Client: My target is the addiction module toxin RelE from Bacteroidota, possibly just one domain of it: MKKIRELVFYREYATDFIQEQPDNVQKKIFHVLNIVRTYDPIPPMFFKHVEAGLYEIRIEFQSNIYRIFWLKGQICSCGVL

My starting nanobody is: EVQLVESGGGLVQPGGSLTLSCAASGFLVGTNIMAWYRQAPGKKRELVAGIYEVGVLKYMDSVKGRFTISRDNAKNSVYLQMNSLRAEDTAVYYCAASKNFSSKYYYWGQGTLVTVSS

Folding the sequences together gives this model.
């Protein structure tokens, strides 16, 4: 699919968290990141405006909620509730 | 057999530009994490730029805005466009590949030398 947004990891913050997750969780996270890269509009179930320039990408998987914060095209953090 | 072959290195003046290429065989670049590393004399090998399978990118801080990683799945190749080159960018540049969902690199090219000098 054609890219319409450039996503870039900021340092190691999100990648360190993602690498510690089981493979199926990693696959789900990257699948949603690709939706963010390629869909216009981004489906609201994955994407929420928080404040100026800051967005939350929200992923529900296997009873967990994974949150990815995105600022100016940079993925700044990832965590789980 | 898996191979990564880098090309495009050379001598360039500060402020100049180079494009590095990495041709892959034995696997598909689009289904792997691909990266460029560099190693200057007496220093440890360091990550320069990476591209994950789905196309999310990563850059070391000192090259952000100057270097661009890209790939062409049809040519099974990865590129590093280097602009505004500085003497500190002098190093051997290596192409590397890793399996999906892993940051461990299983395959390395032989490297291509980039020298930035007046």
């Amino acid at each position: 699919m054609k890219k319409i947004r450039e996503l870039v990891f900021y340092r190691e913050y999100a990648t360190d968290f993602i690498q510690e997750q089981p493979d199926n969780v990693q696959k789900k996270i990257f699948h949603v990141l690709n939706i963010v890269r390629t869909y216009d509009p981004i489906p609201p179930m994955f994407f929420k405006h928080v404040e100026a320039g800051l967005y939350e990408i929200r992923i529900e998987f296997q009873s967990n909620i994974y949150r990815i914060f995105w600022l100016k095209g940079q993925i700044c953090s990832c965590g789980v509730l | 057999e898996v191979q990564l072959v880098e090309s495009g290195g050379g001598l360039v003046q500060p402020g100049g530009s180079l494009t590095l290429s990495c041709a892959a065989s034995g696997f598909l670049v689009g289904t792997n994490i691909m990266a460029w590393y560099r190693q200057a004399p007496g220093k440890k090998r360091e990550l320069v730029a990476g591209i994950y399978e789905v196309g999310v990118l990563k850059y070391m801080d000192s090259v952000k805005g100057r270097f661009t990683i890209s790939r062409d799945n049809a040519k099974n190749s990865v590129y590093l466009q280097m602009n505004s080159l500085r003497a500190e960018d002098t190093a051997v540049y290596y192409c590397a590949a890793s399996k999906n969902f892993s940051s461990k690199y299983y395959y390395w090219g032989q490297g291509t030398l980039v020298t930035v000098s007046s």

How does it sit on the target?

Consultant: Every structure and binding verdict here is computed from a model, not measured. Numbering runs sequentially along each chain, and residues are the binder's unless I assign them to the target.

CDR2 dominates. Tyr52 rests against target Phe9 and Phe30, and Val56 against target Leu7, Phe9 and Leu33. Val54 meets target Phe30 and Asn34, with a backbone hydrogen bond to target Arg37. Leu57 lies against target Glu6 and Val8 and pairs backbones with target Leu7 and Phe9. Lys58 touches target Phe9, bonds to the target's Arg11 backbone and forms a salt bridge with its Glu12, while Tyr59 leans on target Val8.

In the framework, Asp61 forms a salt bridge with target Arg11, and Lys64 hydrogen-bonds to target Gln74. From CDR3, Phe101 contacts target Gln26 and Lys27.

Client: If we put threonine in place of Leu28, serine in place of Asn100 and tyrosine in place of Phe101, do we lose affinity?

Consultant: No, we are predicted to gain it, and this mutant becomes the current lead. The ring at 101 keeps target Gln26 and trades target Lys27 for Phe30, while positions 28 and 100 make no lasting contact. Pairing aromatic rings may help, but the changes share the credit.

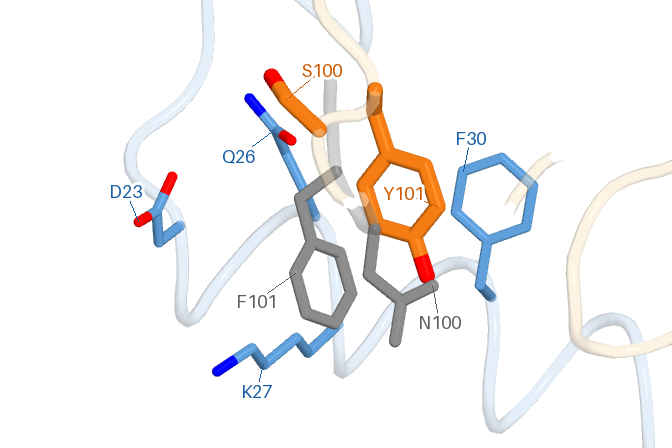
Tyrosine in place of Phe101 and serine in place of Asn100, with old side chains gray, new ones orange, and target residues including Gln26, Lys27 and Phe30 blue. These views use one predicted model apiece and draw its polar contacts as dashes; the text follows the consensus of the predictions, so the two can differ.

Client: How does a mutant with glutamate in place of Gly55, isoleucine in place of Leu57 and glycine in place of Ser102 compare with the current lead?

Consultant: It probably underperforms by far, with no reliable docking predicted. Gly55 and Ser102 only graze the target, but Leu57 pairs with its backbone. Branching close to that backbone pairing, or losing glycine's flexibility nearby, might distort CDR2.

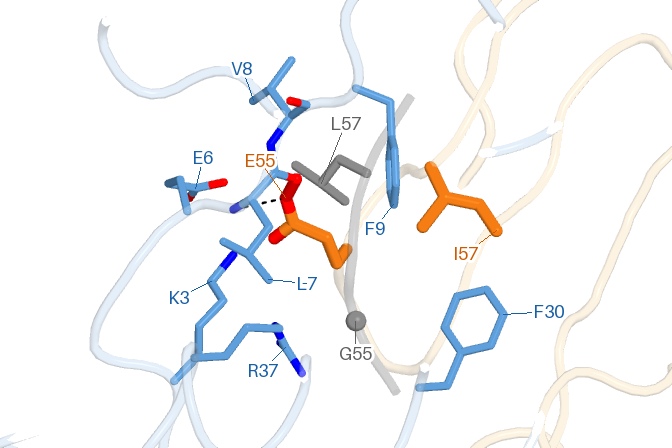
Isoleucine in place of Leu57 and glutamate in place of Gly55, with target Glu6, Val8 and Arg37.

Client: Do aspartate in place of Tyr52, threonine in place of Leu57 and aspartate in place of Tyr101 weaken binding?

Consultant: Yes, predicted binding drops sharply, and no convincing complex emerges. Both tyrosines cover target Phe30 in the current lead, and small, charged aspartates are presumably poor partners for that oily ring.

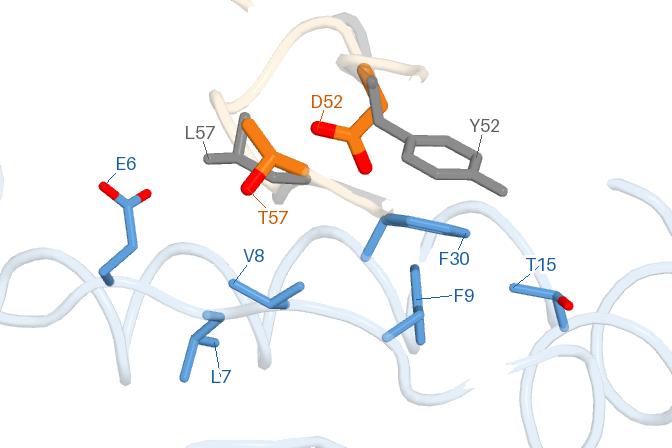
Aspartate in place of Tyr52 and threonine in place of Leu57, overlaid on the earlier pose with target Val8, Phe9 and Phe30.

Client: Is the version with aspartate in place of Tyr52, arginine in place of Val54 and asparagine in place of Leu57 a better binder?

Consultant: No, it is predicted to be far poorer, and its placement is uncertain. Side chains covering target Val8, Phe9 and Phe30 become charged or strongly polar, which probably makes them costly to bury.

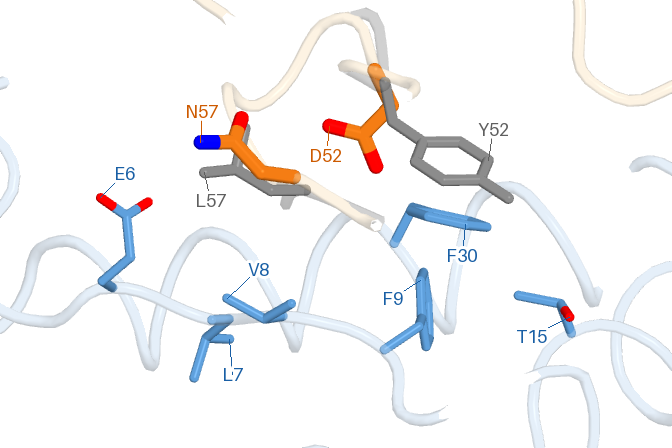
Asparagine in place of Leu57 and aspartate in place of Tyr52, overlaid on the earlier pose with target Val8, Phe9 and Phe30.

Client: Should aspartate in place of Glu53, arginine in place of Lys58 and threonine in place of Ser103 go into affinity maturation?

Consultant: They are optional; modelled binding seems unaffected, so the current lead stays. Arg58 rests on target Thr15, giving up lysine's links to target Phe9, Arg11 and Glu12. Thr103 loses serine's hydrogen bond to target Gln19, and position 53 remains out of contact. The contacts don't explain why these losses cost so little.

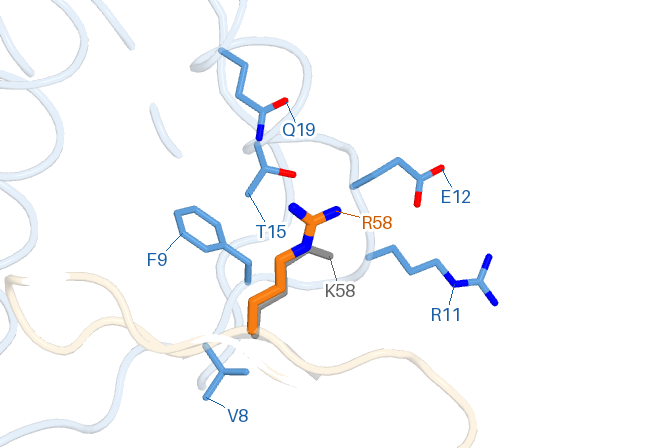
Arginine in place of Lys58, with target Phe9, Glu12 and Thr15.

Client: With leucine in place of Tyr52, isoleucine in place of Leu57 and glutamate in place of Lys58, do we lose affinity?

Consultant: Yes, predicted affinity falls steeply, leaving no trustworthy arrangement. Glutamate may repel target Glu12, which lysine attracts, and leucine may fit the target's phenylalanines less well than tyrosine does.

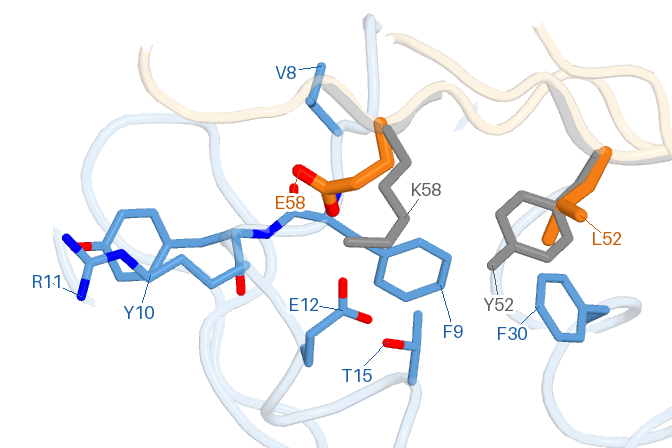
Glutamate in place of Lys58 and leucine in place of Tyr52, overlaid on the earlier pose with target Phe9, Glu12 and Phe30.

Client: Evaluate asparagine in place of Val54 and isoleucine in place of Val56 against the current lead.

Consultant: This mutant is expected to underperform badly, and it cannot be placed with confidence. Asparagine brings a polar amide where valine meets target Phe30, while the larger isoleucine might crowd target Leu7, Phe9 and Leu33. Either could be responsible.

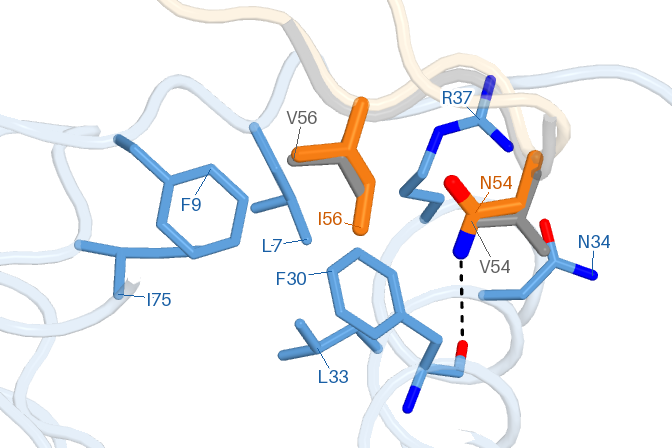
Isoleucine in place of Val56 and asparagine in place of Val54, with target Leu7, Phe30, Leu33 and Asn34.

Client: Do proline in place of Gly30, leucine in place of Asn32 and arginine in place of Lys58 weaken binding?

Consultant: No, they strengthen predicted binding, and all enter the current lead. Arg58 keeps lysine's contacts with target Phe9 and the target's Arg11 backbone, touches target Glu12 without the salt bridge, and hydrogen-bonds to target Thr15. Ser103 gains a backbone hydrogen bond to target Gln19, while Tyr59 leaves target Val8. Arginine also appears in the earlier neutral mutant, so the CDR1 changes at 30 and 32 may matter despite lacking steady contacts.

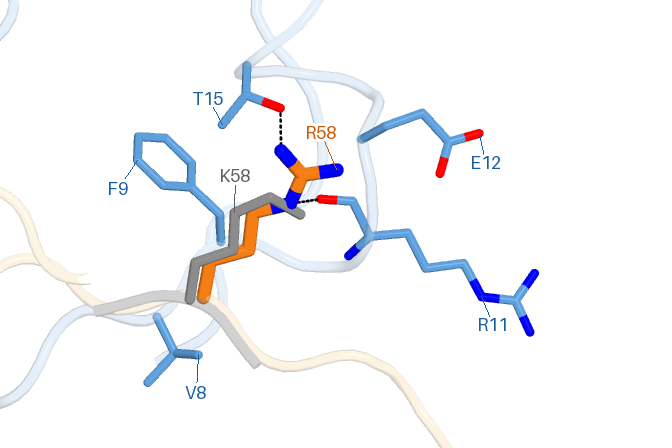
Arginine in place of Lys58, with target Phe9, Arg11, Glu12 and Thr15.

Client: Is the version with glutamine in place of Tyr52 and arginine in place of both Ser102 and Ser103 a better binder?

Consultant: No, it is modelled as much poorer. Gln52 holds target Phe30 but loses target Phe9, and Arg103 forfeits serine's hydrogen bonds to target Gln19. Tyr101 swaps target Lys27 for Gln19. A new salt bridge from Arg102 to target Asp23 and contact between Val56 and target Phe30 apparently cannot compensate.

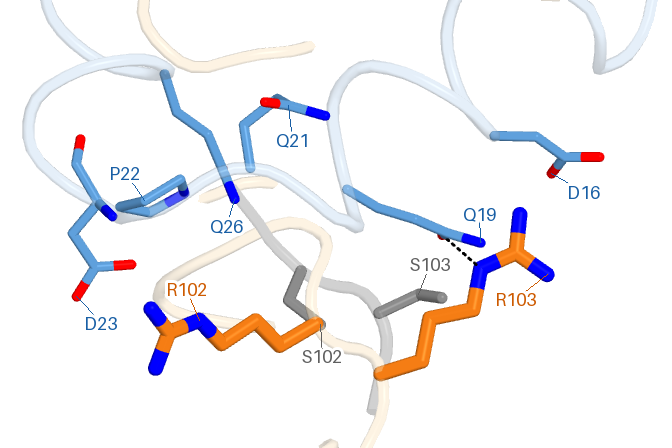
Arginine in place of Ser102 and Ser103, with target Gln19 and Asp23.

Client: Should tryptophan in place of Gly55, valine in place of Leu57 and asparagine in place of Tyr101 go into affinity maturation?

Consultant: No; they seem to undermine predicted binding severely, with no dependable fit. Tryptophan may be too bulky beside target Leu7 and Arg37, valine shortens the side chain on target Val8, and asparagine removes the ring now spanning target Gln26, Lys27 and Phe30.

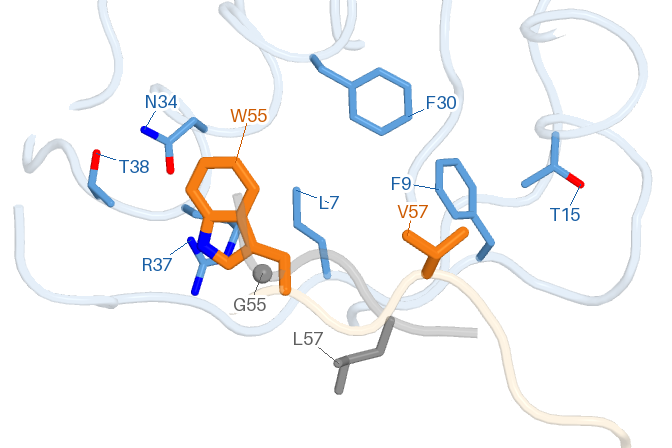
Valine in place of Leu57 and tryptophan in place of Gly55, overlaid on the earlier pose with target Leu7, Phe9 and Arg37.

Client: If we put aspartate in place of Glu53 and leucine in place of Tyr106, do we lose affinity?

Consultant: No, computed affinity rises, and both join the current lead. Neither 53 in CDR2 nor 106 in CDR3 holds the target before or after, and Arg58 loses its bond to the target's Arg11 backbone. The contacts leave this gain unexplained.

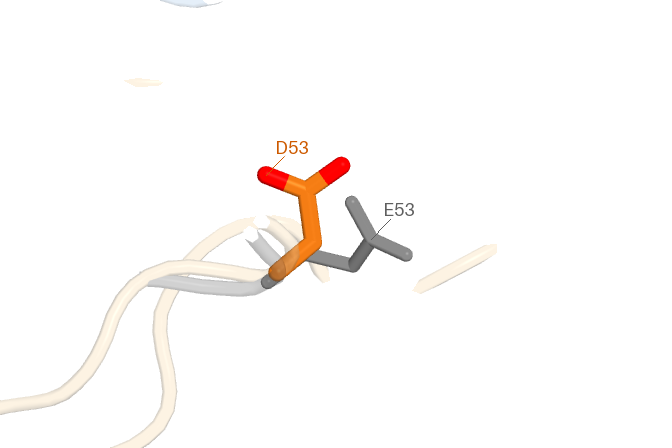
Aspartate in place of Glu53, with no target residue near enough to draw.

Client: Evaluate arginine in place of Leu32, lysine in place of Leu57 and glutamate in place of Lys99.

Consultant: This mutant is predicted to fall far below the current lead. Lys57 retains backbone pairing with target Phe9 but loses target Glu6, Leu7 and Val8. Arg58 leaves target Thr15, and Tyr101 leaves target Gln26 and Lys27, although other CDR2 residues pick up target Thr15 and Phe30. Positions 32 and 99 stay out of contact, making lysine the likeliest cause.

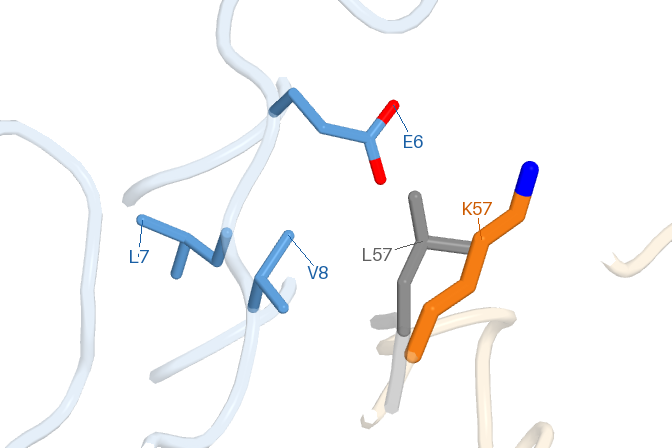
Lysine in place of Leu57, with target Glu6, Leu7 and Val8.

Client: Do aspartate in place of Val56 and isoleucine in place of Tyr59 weaken binding?

Consultant: Yes, greatly, according to a prediction that finds no credible docking. Tyr59 only brushes target Val8, so I suspect the aspartate, which would bury a charge among target Leu7, Phe9 and Leu33.

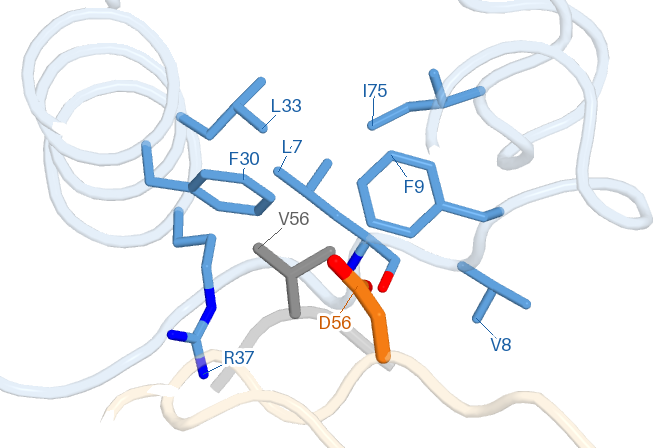
Aspartate in place of Val56, with target Leu7, Phe9 and Leu33.

Client: Is the version with isoleucine in place of Thr28, serine in place of Val29 and phenylalanine in place of Tyr101 a better binder?

Consultant: No, it is expected to be far poorer. Phe101 keeps target Gln26 and Phe30 but exchanges target Lys27 for Ile18 and Gln19. Ser103 loses a hydrogen bond to target Gln19, Lys104 its salt bridge with target Glu20, and Arg58 its contact with target Thr15, though Asp53 and Val56 gain target Phe30. Tyrosine's hydroxyl may help position CDR3, but the CDR1 changes could also act from outside the interface.

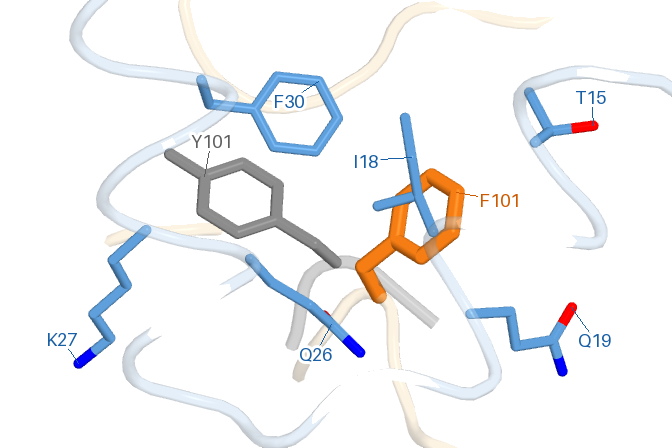
Phenylalanine in place of Tyr101, with target Ile18, Gln19, Gln26 and Phe30.

Client: Should asparagine in place of Tyr52, valine in place of Leu57 and leucine in place of Ser103 go into affinity maturation?

Consultant: No; modelled binding suffers heavily, and the complex is unresolved. The smaller residues at 52 and 57 probably cover less of target Val8, Phe9 and Phe30, and leucine lacks serine's hydroxyl for bonding to target Gln19.

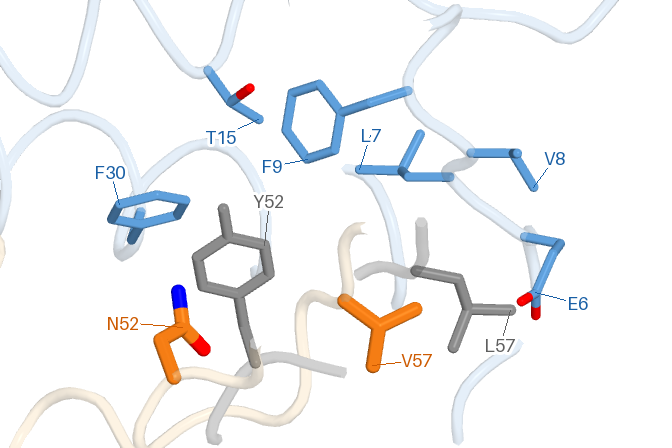
Valine in place of Leu57 and asparagine in place of Tyr52, with target Val8, Phe9 and Phe30.

Client: With valine in place of Tyr52 and glutamate in place of both Val54 and Arg58, do we lose affinity?

Consultant: Yes, predicted affinity plunges, and no clear binding position remains. The ring at 52 disappears, and acids replace residues lying on target Phe30 and Phe9. Repulsion between Glu58 and target Glu12 may add to the cost.

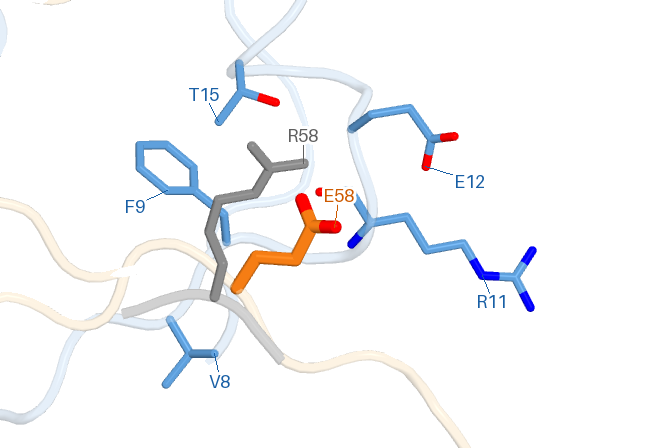
Glutamate in place of Arg58, overlaid on the earlier pose with target Phe9, Glu12 and Thr15.

Client: Evaluate threonine in place of Val54 and asparagine in place of Tyr101.

Consultant: This mutant probably trails the current lead by a wide margin, with no secure placement predicted. Threonine resembles valine in shape but adds a hydroxyl, and asparagine lacks a ring, so target Phe30 may lose nonpolar cover from both loops.

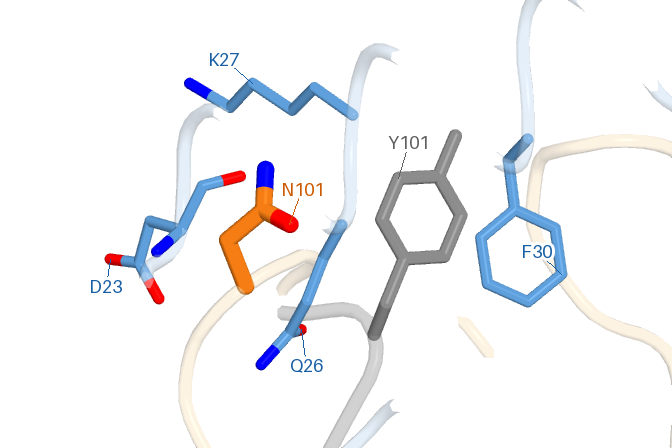
Asparagine in place of Tyr101, overlaid on the earlier pose with target Gln26, Lys27 and Phe30.

Client: Which design comes out best overall?

Consultant: The one carrying Thr28, Pro30, Leu32, Asp53, Arg58, Ser100, Tyr101 and Leu106: EVQLVESGGGLVQPGGSLTLSCAASGFTVPTLIMAWYRQAPGKKRELVAGIYDVGVLRYMDSVKGRFTISRDNAKNSVYLQMNSLRAEDTAVYYCAASKSYSSKYLYWGQGTLVTVSS

It is predicted to bind far better than the start, with moderate confidence in its interface.

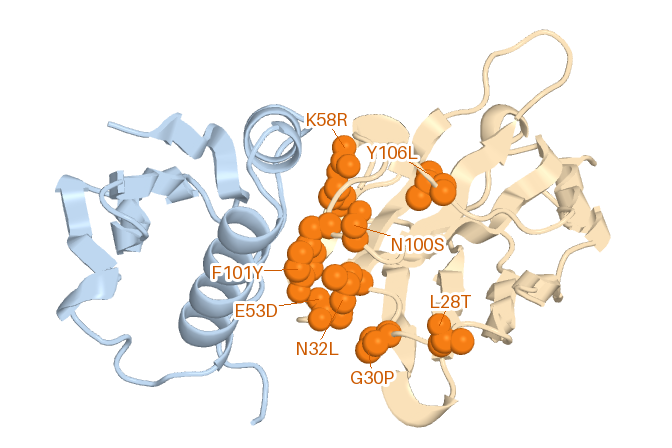
The whole final complex, with the target pale blue, the binder pale orange and side chains that differ from the start as orange spheres.

Client: What does this target want from a binder?

Consultant: The predictions favor nonpolar cover around target Phe9 and Phe30: tyrosine at 52 and 101, compact valines at 54 and 56, and leucine at 57, where the backbones pair. Around that core, they favor a long, positive side chain at 58 and polar partners: Asp61 for target Arg11, Lys64 for target Gln74, Ser103 for target Gln19 and Lys104 for target Glu20.

Because changes always come in groups, these preferences are inferences. Still, the predictions argue against charged or small polar residues in the core, acids at 58 and larger residues at Gly55. Even conservative swaps deserve caution, since every mutant that replaces Tyr52, Val54, Val56 or Leu57 is predicted to fare far worse.